The target is a bacterial peptidyl-prolyl cis-trans isomerase.

Target sequence: MTQLNTGPTDDQQITDPGAIDDDASSEFTETTSGLKYRVLRKGDGAMPAASDSVEVHYKGWLEDGSIFDSSYRRGETISFPLSGVIPGWTEGMQLVGQGGMIELQIPSDLGYGPRGMPPVIPGGATLQFLVELFDVK

Starting nanobody, numbered sequentially: EVQLVESGGGVVQPGGSLRLSCAASGSTLSRYSMYWYRQAAGIERELIATILSDGRTLYVDSVKGRFTISRDNSENTMYLQMNSLRAEDTGLYYCAAGDPPRRDSPFYWGQGTLVTVSS

This is the structural model for those sequences.
Amino acid sequence: MTQLNTGPTDDQQITDPGAIDDDASSEFTETTSGLKYRVLRKGDGAMPAASDSVEVHYKGWLEDGSIFDSSYRRGETISFPLSGVIPGWTEGMQLVGQGGMIELQIPSDLGYGPRGMPPVIPGGATLQFLVELFDVK
Amino acid sequence: EVQLVESGGGVVQPGGSLRLSCAASGSTLSRYSMYWYRQAAGIERELIATILSDGRTLYVDSVKGRFTISRDNSENTMYLQMNSLRAEDTGLYYCAAGDPPRRDSPFYWGQGTLVTVSS
């Protein structure tokens, strides 16, 4: 049985991710694009469309657990237009409702591809994200 | 909307120093990862230095120990201190900003400032 958590431990975060639902599935669902996701907390509000912006807290890490970015370290939410993010985010954020929390495993084809975004993201990297959805705009 | 404007380029002798600035308007730089790229004539733009939103700095080997990236949040400006300059450092220097998960990061770019290292 896999123990659910909110990603790697991060000594530098100044706010914490919220609670995971007691009955959240530990298994990932794979979509036809190859995106893998699991809903850690259901939202009861609107689900984003691809043309929307989302206000989130998020934490991103590599397969080795190293965190490459985290809004929890800054203590502030941030908004992204879903038309301006990597395809894995555009698809993934449409799978969770406002107030929810989703975990994404994004293969490189839906991320930064064979080039990556060095030195932060190596070429070919699978990206792990925890995303709390606060608002759909 | 963020606009980035580089300054501080010029002509300098080998072994000399220059300090490049990247002034931002429209948004606070501290929430972005910031980058310096350079482009020599006839080759692709290359990343040389990064300052992450959490303050970590990363450099390519060819500039490590000679260049220092920094950020002044009160002036919304990023800097590149370039010491021990060499002829191969000649090129057009761009600042850029981005953050994962944004597509094709970096997503904001300056217009560039020219650095020429010659005797």
């Amino acid at each position: 049985m896999t123990q659910l958590n909110t990603g790697p431990t991060d000594d530098q975060q100044i706010t914490d991710p919220g609670a995971i639902d007691d009955d959240a599935s530990s298994e990932f669902t794979e979509t036809t694009s190859g995106l893998k996701y699991r809903v850690l907390r259901k939202g009861d509000g609107a689900m984003p469309a691809a043309s929307d912006s989302v206000e989130v807290h998020y934490k991103g890490w590599l397969e080795d657990g190293s965190i490459f970015d985290s809004s929890y370290r800054r203590g502030e939410t941030i908004s992204f237009p879903l038309s301006g993010v990597i395809p894995g985010w555009t698809e993934g954020m449409q799978l969770v409702g406002q107030g929810g929390m989703i975990e994404l495993q994004i293969p490189s084809d839906l991320g930064y591809g064979p080039r990556g975004m060095p030195p932060v993201i190596p070429g070919g990297a699978t990206l792990q994200f925890l995303v709390e959805l606060f608002d759909v705009k | 909307e963020v606009q980035l404007v580089e300054s501080g380029g010029g002509v300098v002798q080998p072994g000399g120093s220059l300090r490049l600035s990247c002034a931002a308007s429209g948004s606070t730089l501290s929430r972005y990862s910031m980058y310096w790229y350079r482009q020599a004539a006839g080759i692709e733009r290359e990343l040389i230095a990064t300052i992450l939103s959490d303050g970590r700095t990363l450099y390519v080997d060819s500039v490590k120990g000679r260049f220092t990236i920094s950020r002044d949040n009160s002036e919304n400006t990023m800097y590149l201190q370039m010491n021990s300059l060499r002829a191969e450092d000649t090129g057009l220097y761009y600042c850029a900003a981005g953050d994962p998960p944004r597509r094709d990061s970096p997503f904001y770019w300056g217009q560039g400032t020219l650095v020429t290292v010659s005797s």

All structures and outcomes here come from computation, not measurement.

## Design 1

How is binding affected by R31→I + P101→G + S105→I?

Prediction: Very negatively. The variant has no reliable modelled pose. In the starting binder, P101 of the CDR3 loop nestles among target Y58, F80, V85, I86, W89 and F129. Glycine would leave that hydrophobic pocket unfilled, though the other replacements may share the blame.

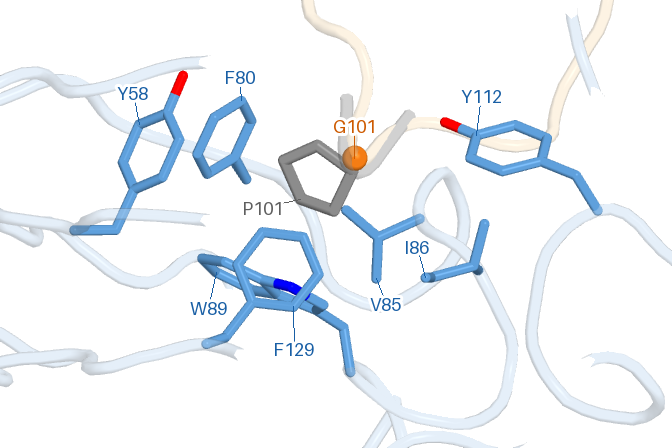
P101→G, with the old side chain gray, the new residue orange, and target residues including F80 and W89 blue. Each close-up shows one of several predicted models, with close polar atoms joined by dashes; the text counts only contacts that most of the models share.

## Design 2

Does P106→S make this a better binder?

Prediction: Yes, a far better one, which becomes the current lead. Proline makes no stable target contact here, whereas serine rests against target G84 and hydrogen-bonds to its backbone. Binder R102 and R103 also gain contacts, suggesting that CDR3 settles differently.

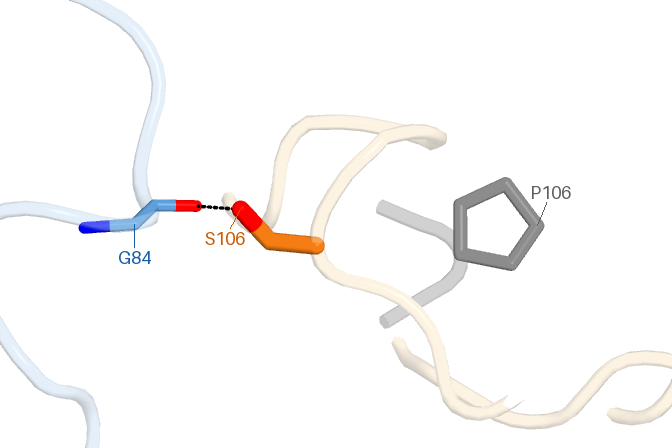
P106→S beside target G84, with the old binder overlaid on the new pose.

## Design 3

Does S53→I + Y59→L + P100→F improve, impair or maintain binding?

Prediction: Likely impairs. Isoleucine cannot make serine's hydrogen bonds to target D69 and R74, and binder position 59 stays peripheral. Phenylalanine reaches more of the target, including Y112 and I121, but contacts elsewhere disappear. No single cause can be separated out.

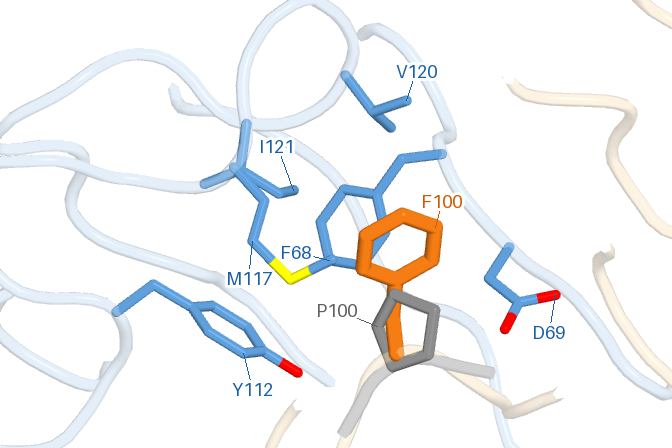
P100→F among target F68, Y112, M117 and I121.

## Design 4

Suppose R103→P were introduced. What would happen to binding?

Prediction: It would probably weaken sharply, with no dependable pose. In the current lead, R103 makes a backbone-to-backbone hydrogen bond with target G84. Proline lacks an amide hydrogen and restricts the backbone, so it may disrupt this pairing or distort CDR3.

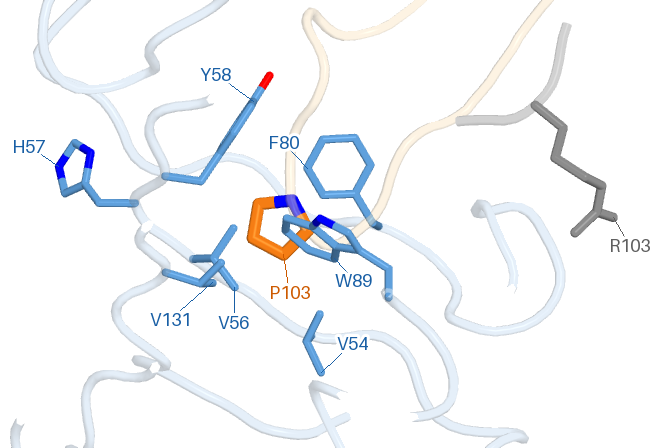
R103→P overlaid on the earlier pose, with target residues including Y58, F80 and W89.

## Design 5

Quick check on S53→Y: gain, loss or wash?

Prediction: A wash, so serine stays. In CDR2, tyrosine gives up the hydrogen bonds to target D69 and R74, but lies against both, as well as S70 and R73, and bonds to the S70 backbone. The trade appears even.

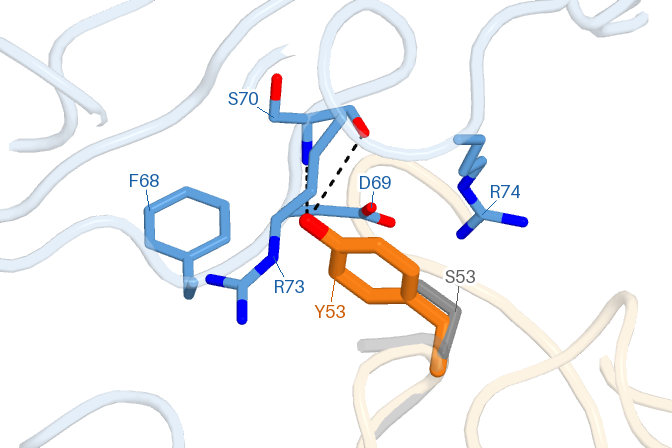
S53→Y beside target D69, S70, R73 and R74.

## Design 6

How is binding affected by D104→E?

Prediction: Positively, making this the current lead. Aspartate only grazes target M117, while glutamate rests against it. The charge is unchanged, so the extra methylene's reach is the likely benefit.

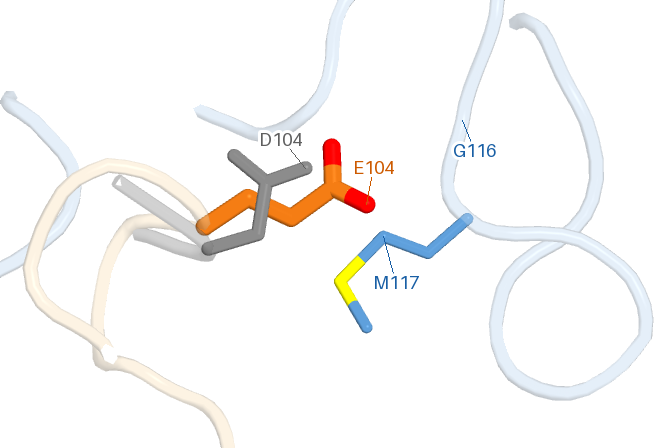
D104→E beside target G116 and M117.

## Design 7

Does R31→D + T50→I + F107→W make a better binder?

Prediction: No, a much worse one. Aspartate finds no lasting contact, isoleucine touches target P119 instead of V120, and tryptophan stays on target M117. Binder Y35 and L47 lose M117, and binder L58 loses V120, perhaps because the larger side chains disturb the fit around this target loop.

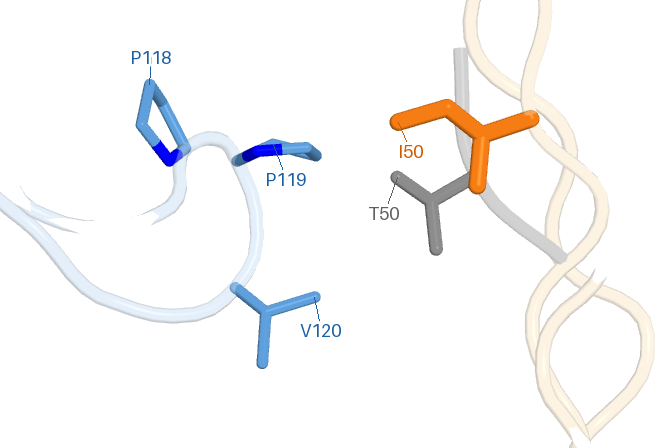
T50→I beside target P118, P119 and V120.

## Design 8

Does R103→S improve, impair or maintain binding?

Prediction: Likely maintains, and arginine is kept. Serine loses contacts with target S83, V85 and I86 but preserves the backbone pairing with G84 and adds another bond there. The backbone at this position seems to matter more than the long, charged side chain.

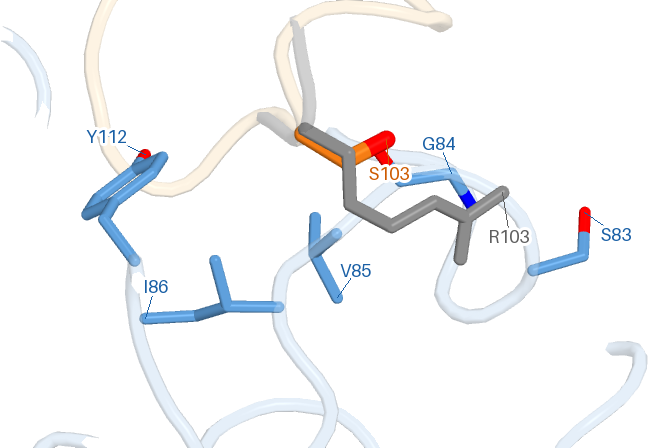
R103→S beside target S83, G84, V85 and I86.

## Design 9

What would happen to binding with D99→V + P100→Y + R102→V?

Prediction: It would probably weaken greatly. Both valines touch target F80, and tyrosine spreads from target F68 to Y112 and I121. However, binder S106 loses its bond to target G84, and binder L47 leaves target P119. The bulky ring may shift the binder, although its effect is not isolated.

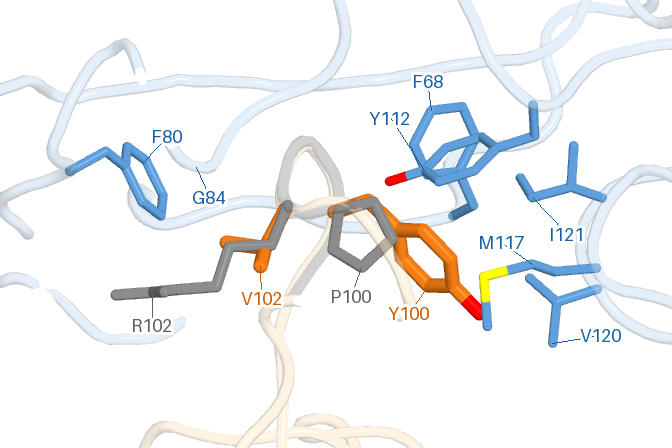
P100→Y + R102→V among target F68, F80, Y112 and I121.

## Design 10

Y35→D + R56→Q + R103→F: gain, loss or wash?

Prediction: A large loss. Binder position 35 lets go of target M117, and position 56 loses its bond to the target I67 backbone. Phenylalanine keeps the backbone pairing with target G84. Since position 103 tolerates serine, the other two replacements are plausible causes, but the ring could also contribute.

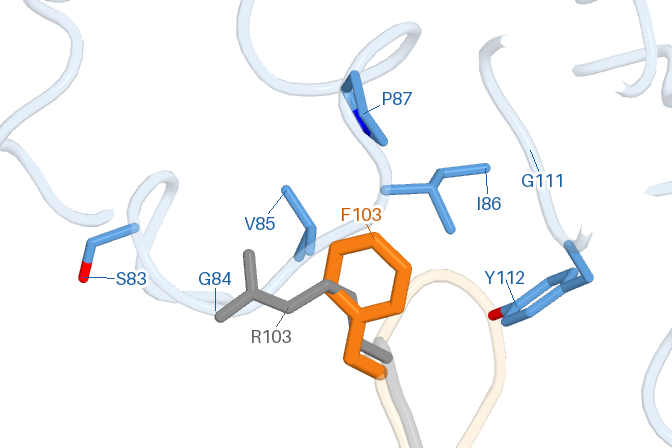
R103→F beside target G84, V85, I86 and P87.

## Design 11

How is binding affected by S53→T + D99→N + P100→L?

Prediction: Positively, and all three join the current lead. Threonine retains the hydrogen bonds to target D69 and R74. Asparagine removes a negative charge near target D69 and touches I78 and F80. Leucine keeps the backbone bond to target Y58 while extending beyond F68 to Y112, M117 and I121. Less repulsion and fuller hydrophobic packing may both help.

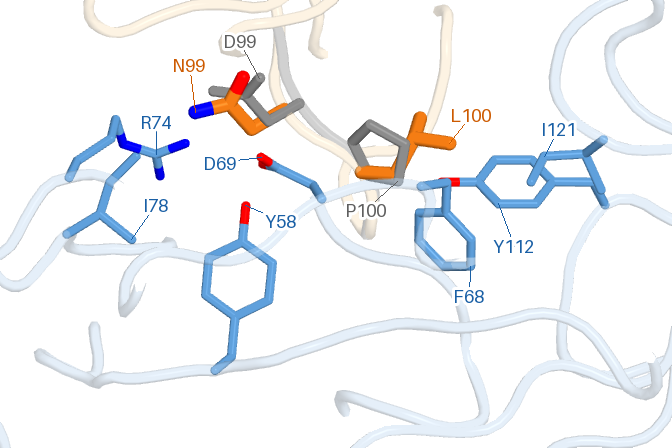
D99→N + P100→L among target Y58, F68, D69, I78 and Y112.

## Design 12

Does R56→I + N99→F + P101→I make a better binder?

Prediction: No, a far worse one. Binder F99 and I101 keep most of the earlier packing, but hydrogen bonds disappear between binder position 56 and target I67, binder T53 and target R74, and binder L100 and target Y58. Extra hydrophobic bulk apparently does not compensate.

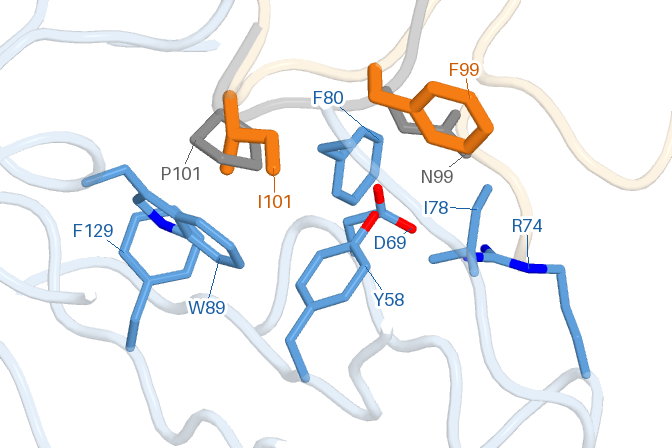
N99→F + P101→I among target Y58, I78, F80, W89 and F129.

## Design 13

Does R102→L improve, impair or maintain binding?

Prediction: Likely maintains, leaving the current lead unchanged. Leucine loses target P81 but still leans on F80, and its backbone still bonds to target Y112. The positive charge looks dispensable.

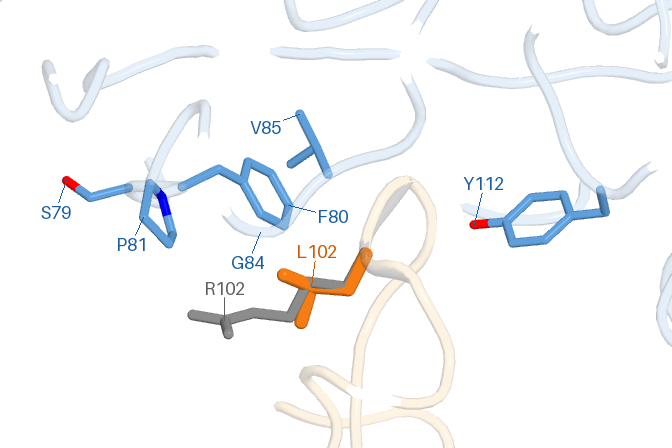
R102→L beside target F80, P81 and Y112.

## Design 14

Suppose D54→N + L58→F + L100→N were introduced. What would happen to binding?

Prediction: It would probably weaken drastically. No trustworthy pose emerges, so only the old contacts offer clues. Neutralizing binder D54 removes its salt bridge with target R73, and N100 would put a polar amide among target F68, M117 and I121.

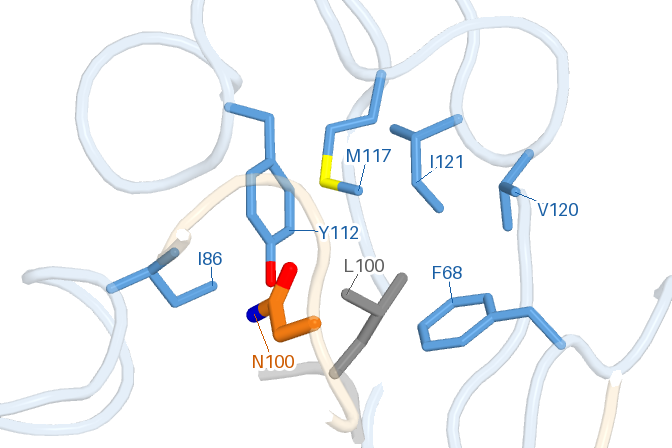
L100→N overlaid on the earlier pose, among target F68, Y112, M117 and I121.

## Design 15

Quick check on T50→Y: gain, loss or wash?

Prediction: A loss. Threonine touches target V120, whereas tyrosine covers M117 through V120 and bonds to that loop's backbone. Meanwhile, binder R31 loses its salt bridge with target E76, and binder L47 leaves target P119. Accommodating the ring may cost more than its contacts return.

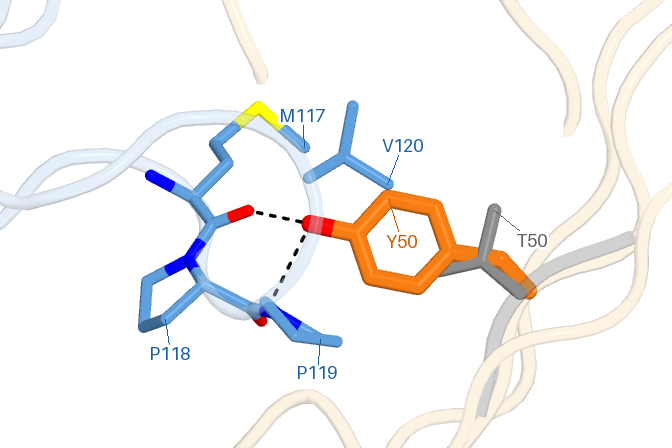
T50→Y beside target M117, P118, P119 and V120.

## Design 16

How is binding affected by Y35→D + L58→F + R102→T?

Prediction: Negatively. Aspartate loses target M117, threonine loses target F80 and P81, and phenylalanine keeps leucine's partners. Binder S106 also loses its bond to target G84. Reduced packing at two sites is a plausible explanation.

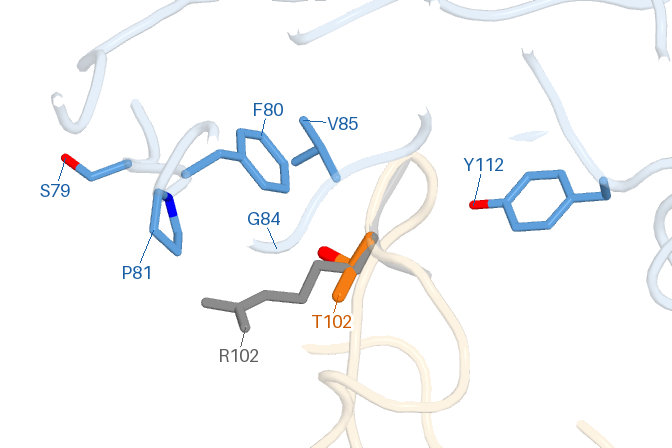
R102→T beside target F80, P81 and Y112.

## Design 17

Does T50→D + T53→W + L100→D make a better binder?

Prediction: No, a much worse one, without a credible pose. The aspartates would bring charge to hydrophobic surfaces, at target V120 and around target F68 and I121. Tryptophan also removes the hydroxyl facing target D69 and R74. Any of these could contribute.

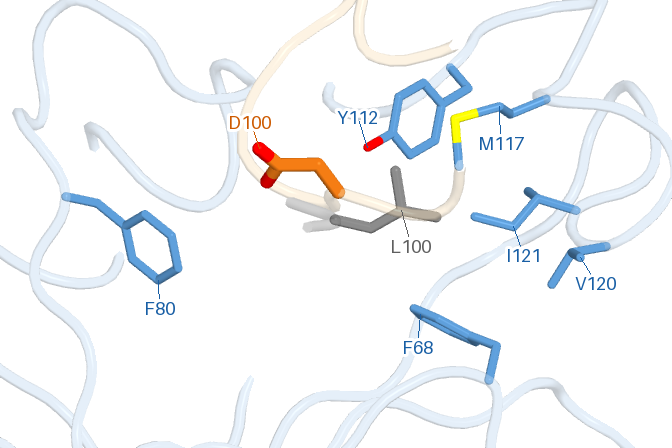
L100→D with target F68, Y112, M117 and I121.

## Design 18

Does Y59→V improve, impair or maintain binding?

Prediction: Likely maintains, and tyrosine stays. Either side chain only brushes target P119, which probably explains the tolerance. Binder V60 gains contact with P119, without evident benefit.

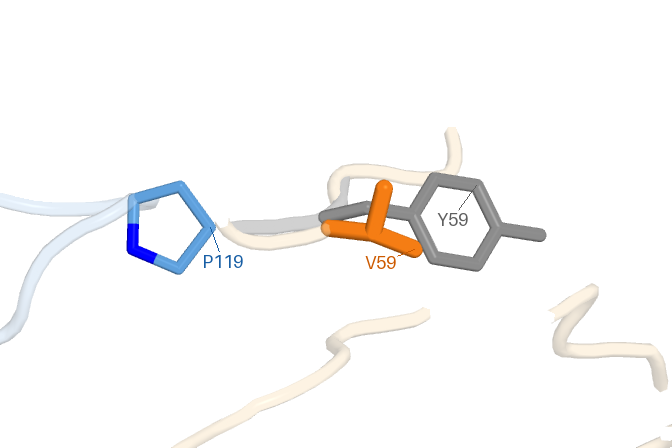
Y59→V near target P119.

## What does this target want from a binder?

Design 11 is the best overall, predicted to bind far better than the start. It carries S53→T + D99→N + P100→L + D104→E + P106→S.

Final sequence: EVQLVESGGGVVQPGGSLRLSCAASGSTLSRYSMYWYRQAAGIERELIATILTDGRTLYVDSVKGRFTISRDNSENTMYLQMNSLRAEDTGLYYCAAGNLPRRESSFYWGQGTLVTVSS

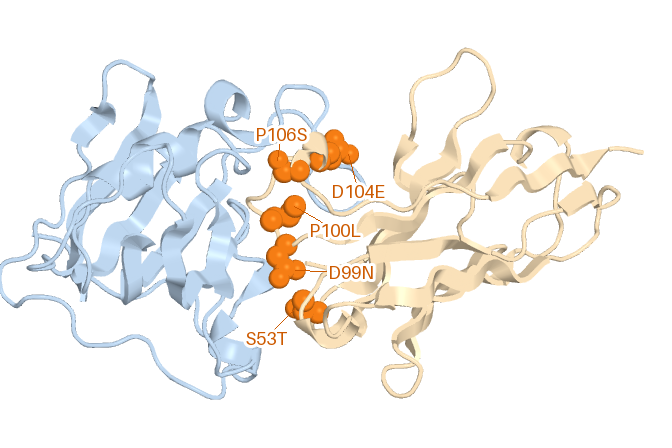
The final complex, with the target pale blue, the binder pale orange, and side chains that differ from the start as orange spheres.

The predictions favor a CDR3 that fills the target's hydrophobic pocket with L100 and P101, beside a neutral N99, though these positions change only in combinations. Single replacements support S106 against target G84 and E104 against target M117. Binder position 102 accepts arginine or leucine over target F80, while position 103 accepts arginine or serine, both pairing with the target G84 backbone.

Outside CDR3, the favored binder has a compact T50, with Y35, L47 and L58, around the target's M117–V120 loop. Its T53 hydrogen-bonds to target D69 and R74, although tyrosine is tolerated there, and its D54 pairs with target R73.

The predictions disfavor proline at binder position 103 and tyrosine at 50. Less certainly, they disfavor asparagine, aspartate or aromatic rings at 100, replacing P101, and aspartate at 35. They tend not to reward extra local contacts that come at the expense of the surrounding fit.